Mutating a minibinder against an SF3b component

The target was a component of the SF3b subcomplex of the U2 snRNP.

Target sequence: MPPIRTRNKRKPPPDGFDDIEDTLLEFENKMKDAENAPHDGKRRNEVLWPIFQISHQRSRYIYDMYLKEGISRDLYDWLLKNKYADPLLIAKWKKQGYEKLCCLKCIQTKETNFGSTCICRVPKARMTGGNAVECVNCGCHGCASSD

Starting minibinder: GGGGELSEEERERREEIIDTLEDYYIQYRIIVALFKRKSKGKSKEERRELLREMREEVRELIREVRRYLRSVQ

The predicted pose of the binder on its target:
């Protein structure tokens, strides 16, 4: 075995990657389309909404596949290490009250004026006046666990 | 009334429906991936049984989607 030269330039992914590779490719293609989409008539934050949405969907897919034992712990850890999913967001989903959290920015209360969280965190049953709900970061219409 | 520009409330409602349908699509992709994993190394007969199970899960998902769509009319 020649220790200096190798035909493989990268490690192969863990077993089971082929079971989810086509779905991960779909997320990658959606991300590329979102990054290249025209910005006409959109507010600056609305330009980023699809990017956050796709990132959230991809993390949810990977985490749910792991919970359903559809991917091994080794593959799951490899996916997080290689940035296919957001480990900090997933960590929040494990905590009571955060099971549907749309993104980490929505709960950064200590760094904002008046300590407020995003309106998407307010349960719809506690809304007053029937106001429209749009997350400033991802455009979702609510991510409270009780909804 | 029907024509022209959507109200903000109607636009938001449509966006919520689309978001919900995307969540169902993700559930479908999970069902397919689980079938691929379970089917590895199985005999033809075992794969046929797993395919029946996957088809039943998809049928249940489609029923749930149809129930949802009726509820938001």

All structures and binding effects described here were computed, so however plausible they seem, they are predictions and not measurements.

The first variant carried R29Q, in the binder's first helix, and its predicted affinity was lower than that of the starting design. Arg29 had formed salt bridges with the target's Asp22 and Glu26, and had both touched and hydrogen-bonded to its Thr23. With glutamine, the binder could not be placed reliably on the target. The shorter, neutral side chain may have covered too little of this helical surface, and the starting design was retained.

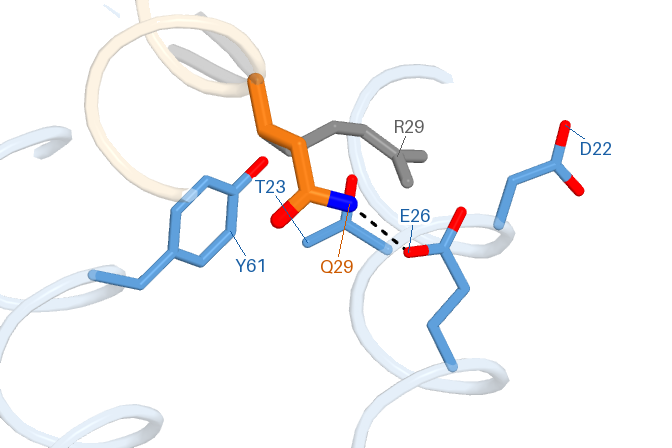
R29Q beside target Asp22, Thr23, Glu26 and Tyr61, with the old side chain in gray, the new one in orange and the target's residues in blue. Dashes in these pictures mark polar contacts in a single prediction; the text counts only contacts that most of the models share.

With Y25W, one turn earlier in the same helix, predicted affinity rose. The binder's Tyr25 had made a hydrogen bond to the target's Glu26, whereas tryptophan lay against both that glutamate and the neighboring Phe27. Its broader ring system probably gained more from burying surface than was lost with the hydrogen bond. Y25W was carried forward.

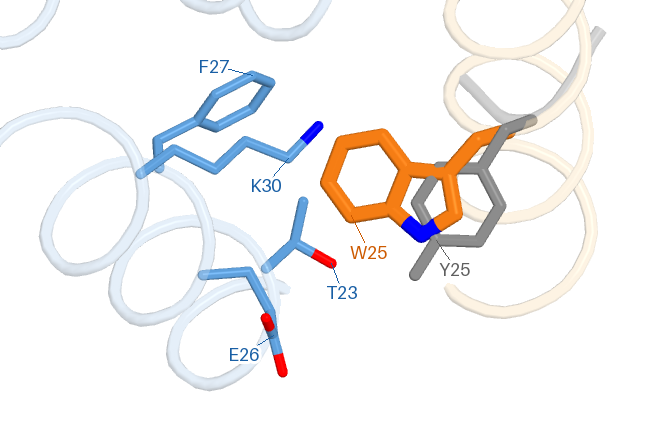
Y25W with target Thr23, Glu26, Phe27 and Lys30.

E16N, added to that design, was predicted to be harmless but brought no gain. In this pair of models, the binder's Glu16 and the asparagine replacing it both rested against His141, in a target loop. Meanwhile, binder Glu15 gained a hydrogen bond to that histidine, and binder Glu12 no longer sat near the like charge of target Glu134. These shifts added up to no clear benefit, so Glu16 stayed.

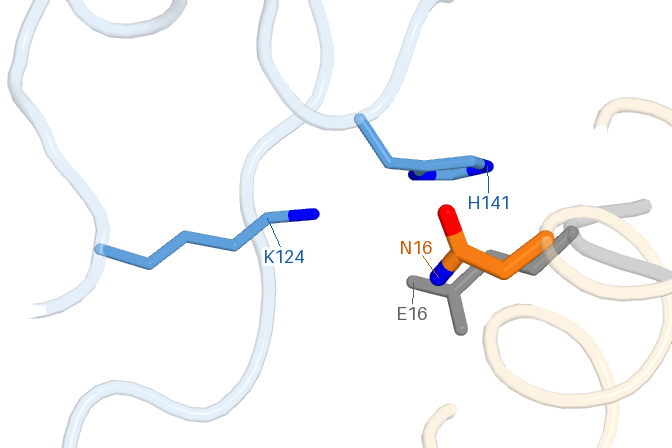
E16N near target Lys124 and His141.

The A33S variant was expected to be a stronger binder than the best design so far. Ala33, farther along the binder's first helix, had nestled against the target's Met65. Serine preserved that contact and added a hydrogen bond to target Tyr61, although binder Arg29 lost its salt bridge to target Asp22. The site seemed to suit a side chain that stayed small while offering a hydroxyl group. A33S joined Y25W.

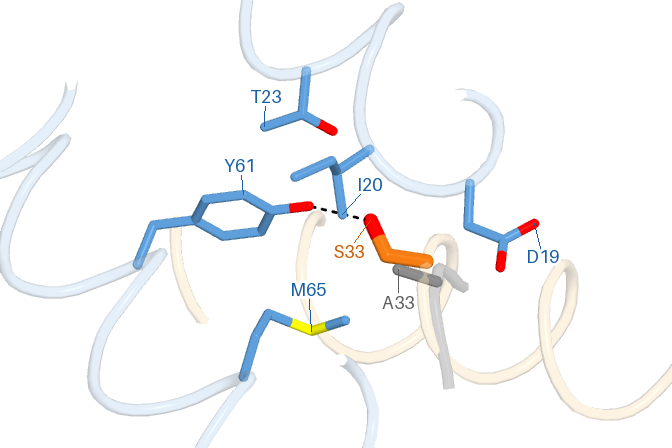
A33S among target Asp19, Ile20, Thr23, Tyr61 and Met65.

Next came E16Q+S33A, and predicted affinity fell. Glutamine at binder position 16 still touched the target's His141, but lacked the salt bridge to target Lys124 that Glu16 made in the best design so far. Returning to Ala33 removed the hydrogen bond to target Tyr61, and binder Leu34 also lost contact with target Met65. Either mutation could have contributed, though the result agreed with the earlier gain from serine. Neither was kept.

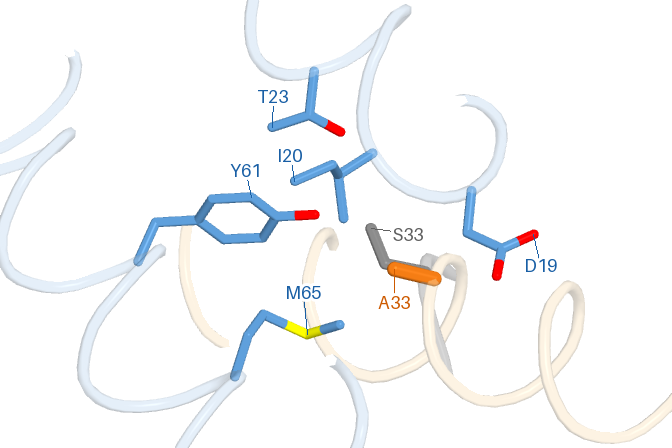
S33A with target Asp19, Ile20, Thr23, Tyr61 and Met65.

R11Q+D19F was predicted to be very harmful. The binder's Arg11 had formed a salt bridge with target Glu134, and glutamine found no lasting partner. The binder's Asp19 had only grazed target Cys140 and His141, while phenylalanine leaned on target Gln53 and Cys140. Binder Glu12 and Glu15 also lost their contacts with target Ala132 and His141, respectively. The hold on these target loops apparently loosened, but the missing charge and the added bulk could not be judged separately. The pair was dropped.

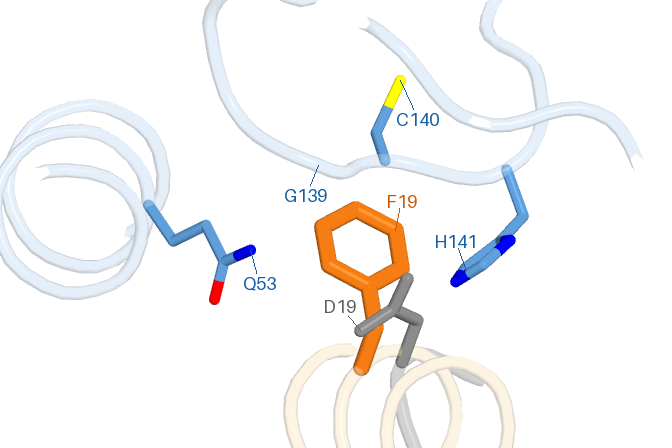
D19F beside target Gln53, Gly139, Cys140 and His141.

The variant E12Q+L34H was far inferior by the score and was set aside. The binder's Glu12 had touched target Ala132 while lying close to the like charge of target Glu134. Its Leu34 had fitted against the target's Met65 and Lys68. No dependable arrangement of the complex emerged for the variant, so its contacts were unknown. A polar ring may have been a poor substitute for leucine, but this pair alone could not establish that.

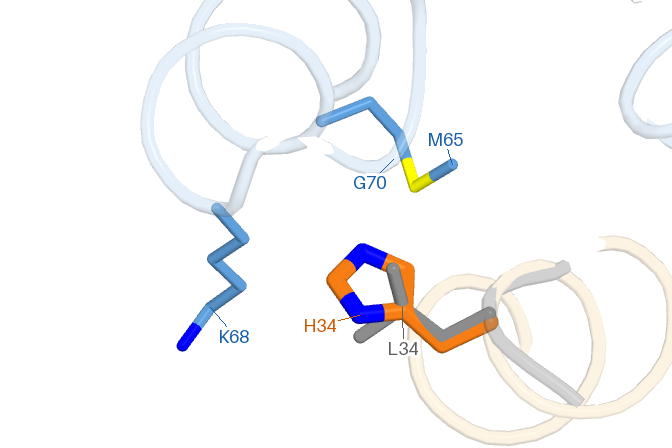
L34H, laid onto the earlier design's pose, with target Met65, Lys68 and Gly70.

L34D changed that leucine alone, and predicted affinity was much lower. Again the binder's position on the target was uncertain. The target's Met65 and the hydrocarbon stem of its Lys68 had offered leucine a nonpolar surface. Aspartate is short, charged and costly to remove from water, which probably outweighed any attraction to the lysine's tip. The binder kept Leu34.

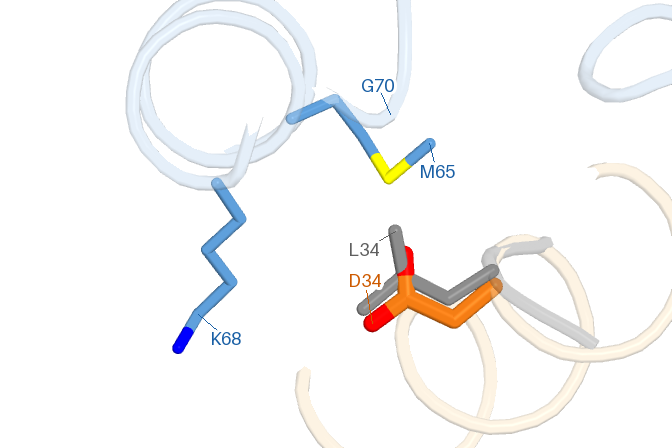
L34D, superimposed on the earlier design's pose, near target Met65, Lys68 and Gly70.

When E22S+I30L was tried, predicted affinity fell steeply. The binder's Glu22 had hydrogen-bonded to target Gln57, which serine could hardly reach. Its Ile30 had sat among the target's Tyr61, Asp64, Met65 and Lys68, and leucine retained all of these but the lysine. Binder Glu15 also came away from target His141. The lost hydrogen bond, the altered branching at position 30, or both could have been responsible, and the original residues stayed.

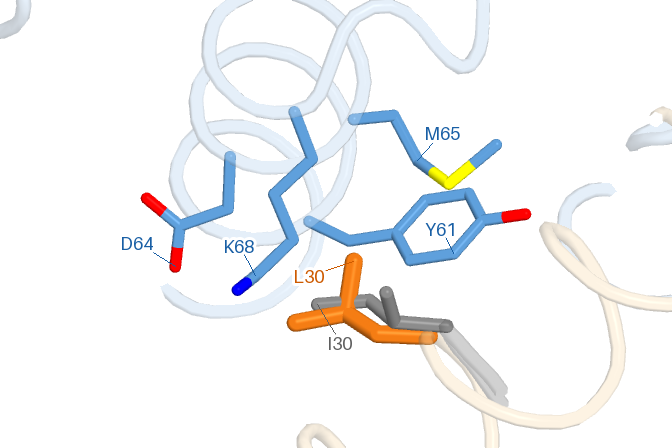
I30L among target Tyr61, Asp64, Met65 and Lys68.

E12I+D19E was predicted to be helpful. Isoleucine at binder position 12 kept the contact with target Ala132 and settled against target Glu134, where glutamate had brought two negative charges together. At binder position 19, an extra methylene turned a glancing approach into close contact with target Cys140 and His141, including a hydrogen bond to the histidine's backbone. Less repulsion and longer reach were both plausible causes, and neither was tested alone. Both mutations were carried forward with Y25W and A33S.

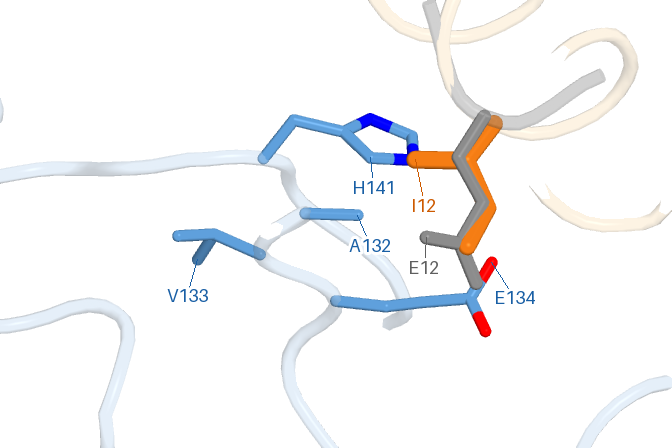
E12I with target Ala132, Val133, Glu134 and His141.

Built on that design, E19R+K40R was expected to be a weaker binder. Arginine at binder position 19 gave up the glutamate's contacts with target Cys140 and His141, backbone hydrogen bond included, and touched target Gln53 instead. In the loop after the binder's first helix, Lys40 had formed salt bridges with the target's Asp18 and Asp19, while Arg40 paired with its Asp15 and Asp19. Because position 40 still had acidic partners, position 19 seemed the likelier cause, though it was not isolated. Both mutations were discarded.

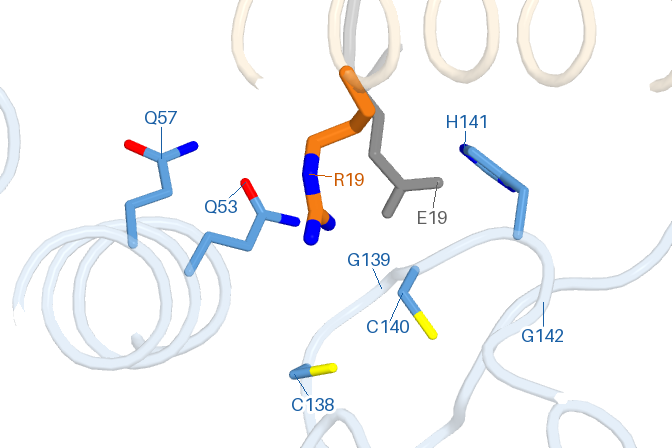
E19R beside target Gln53, Gln57 and the stretch from Cys138 to Gly142.

For R29T+K36H, predicted affinity was far lower than for the best design so far. The binder's Arg29 had stretched across target Thr23 and Tyr61, with a hydrogen bond to the threonine and a salt bridge to target Glu26. Its replacement only brushed Thr23 and Tyr61. Binder Lys36 had touched target Asp19 and formed a salt bridge with target Asp22, whereas histidine made no persistent contact. Both new side chains seemed too short to span the gap, and neither was adopted.

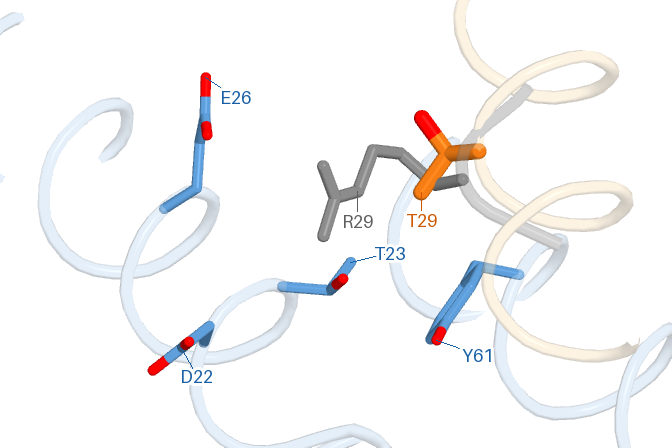
R29T with target Asp22, Thr23, Glu26 and Tyr61.

The single mutation E16L was predicted to be harmful and was not kept. Leucine maintained the binder's contact with target His141 but could not replace the salt bridge from Glu16 to target Lys124. This suggested that the charge was useful where that bridge formed. It would also fit the earlier variants, since E16Q+S33A lost the bridge, while the harmless E16N was compared with a model that already lacked it.

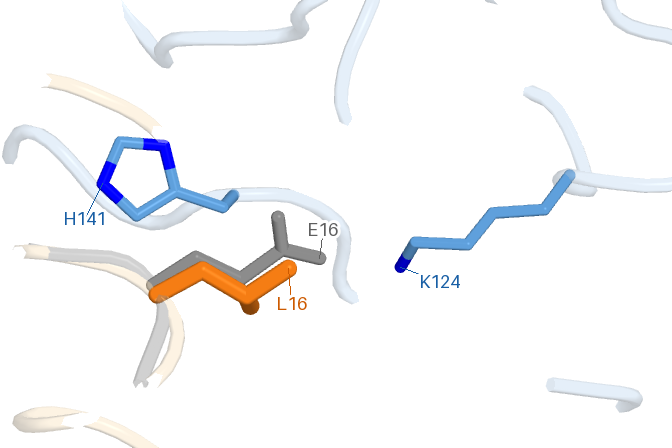
E16L next to target Lys124 and His141.

R29F left predicted affinity about the same. Phenylalanine could not make the arginine's hydrogen bond or salt bridge, but it lay against the target's Thr23, Glu26 and Tyr61. Nearby, binder Ile26 gained contact with target Phe27 and binder Ser33 with target Tyr61, while binder Trp25 lost contact with target Glu26. Taken with the glutamine and threonine variants, this suggested that position 29 needed a large side chain more than a positive charge. With no gain from the exchange, Arg29 remained.

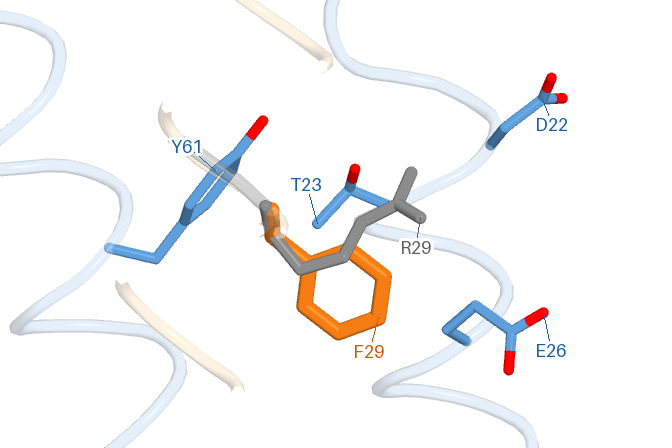
R29F beside target Asp22, Thr23, Glu26 and Tyr61.

With L34N, the design was expected to be a much weaker binder. The complex could not be modelled with confidence, leaving no new contacts to compare with those of Leu34 on target Met65 and Lys68. Asparagine is close to aspartate in shape but neutral, so negative charge alone was unlikely to explain the L34D result. Loss of a hydrophobic side chain fitted all three substitutions at this position, and leucine was retained.

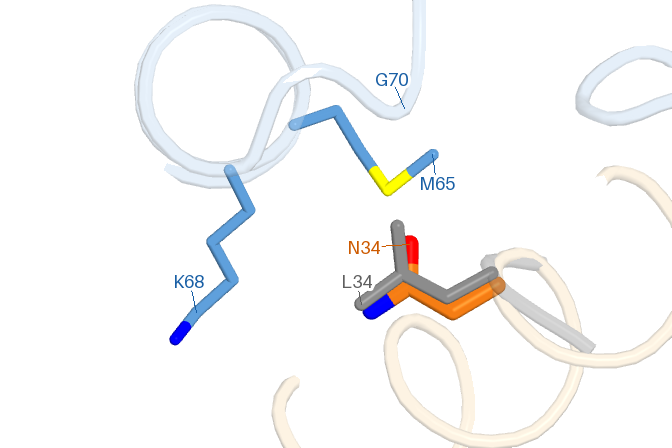
L34N, placed on the earlier design's pose, with target Met65, Lys68 and Gly70.

E15A was superior by the score and was kept. The binder's Glu15 had rested against target His141, but had also held a negative charge near target Glu134. Alanine made only faint contact with the histidine and removed that charge, while binder Glu19 gained a further hydrogen bond to target His141. Relief of repulsion and the added bond probably outweighed the surface given up.

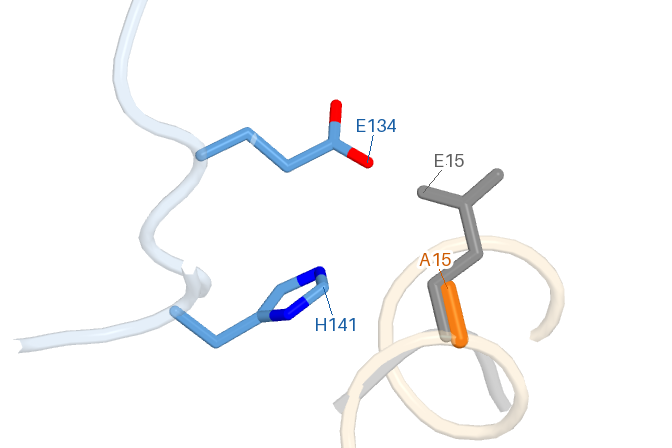
E15A near target Glu134 and His141.

The best design overall was E12I+E15A+D19E+Y25W+A33S. Its predicted affinity was far higher than that of the starting design, and its interface was modelled with confidence.

Final sequence: GGGGELSEEERIRRAEIIETLEDYWIQYRIIVSLFKRKSKGKSKEERRELLREMREEVRELIREVRRYLRSVQ

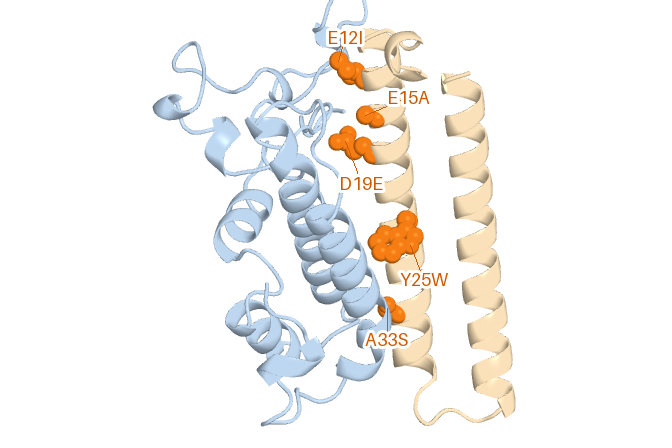
The whole final complex, with the target in pale blue, the binder in pale orange and the side chains that differ from the start as orange spheres.

The predictions favored a binder whose first helix served two regions of the target. Facing the target's loops around Glu134 and His141, they favored uncharged residues at binder positions 12 and 15, here isoleucine and alanine, and a glutamate at 19 long enough to hydrogen-bond to the histidine. The evidence for positions 12 and 19 came from paired mutations. Binder Arg11 and Glu16 supplied opposite charges for target Glu134 and Lys124, respectively.

Against the target's helices, the predictions favored tryptophan at binder position 25, a large residue such as arginine or phenylalanine at 29, a small hydrogen-bonding serine at 33 and a hydrophobic leucine at 34. The binder's Glu22, Ile30, Lys36 and Lys40 also seemed worth preserving, although, like Arg11, they were changed only in pairs. The models argued most clearly against polar residues at binder position 34. They also disfavored shrinking position 29, breaking the salt bridge at 16 and crowding acidic side chains around the target's Glu134.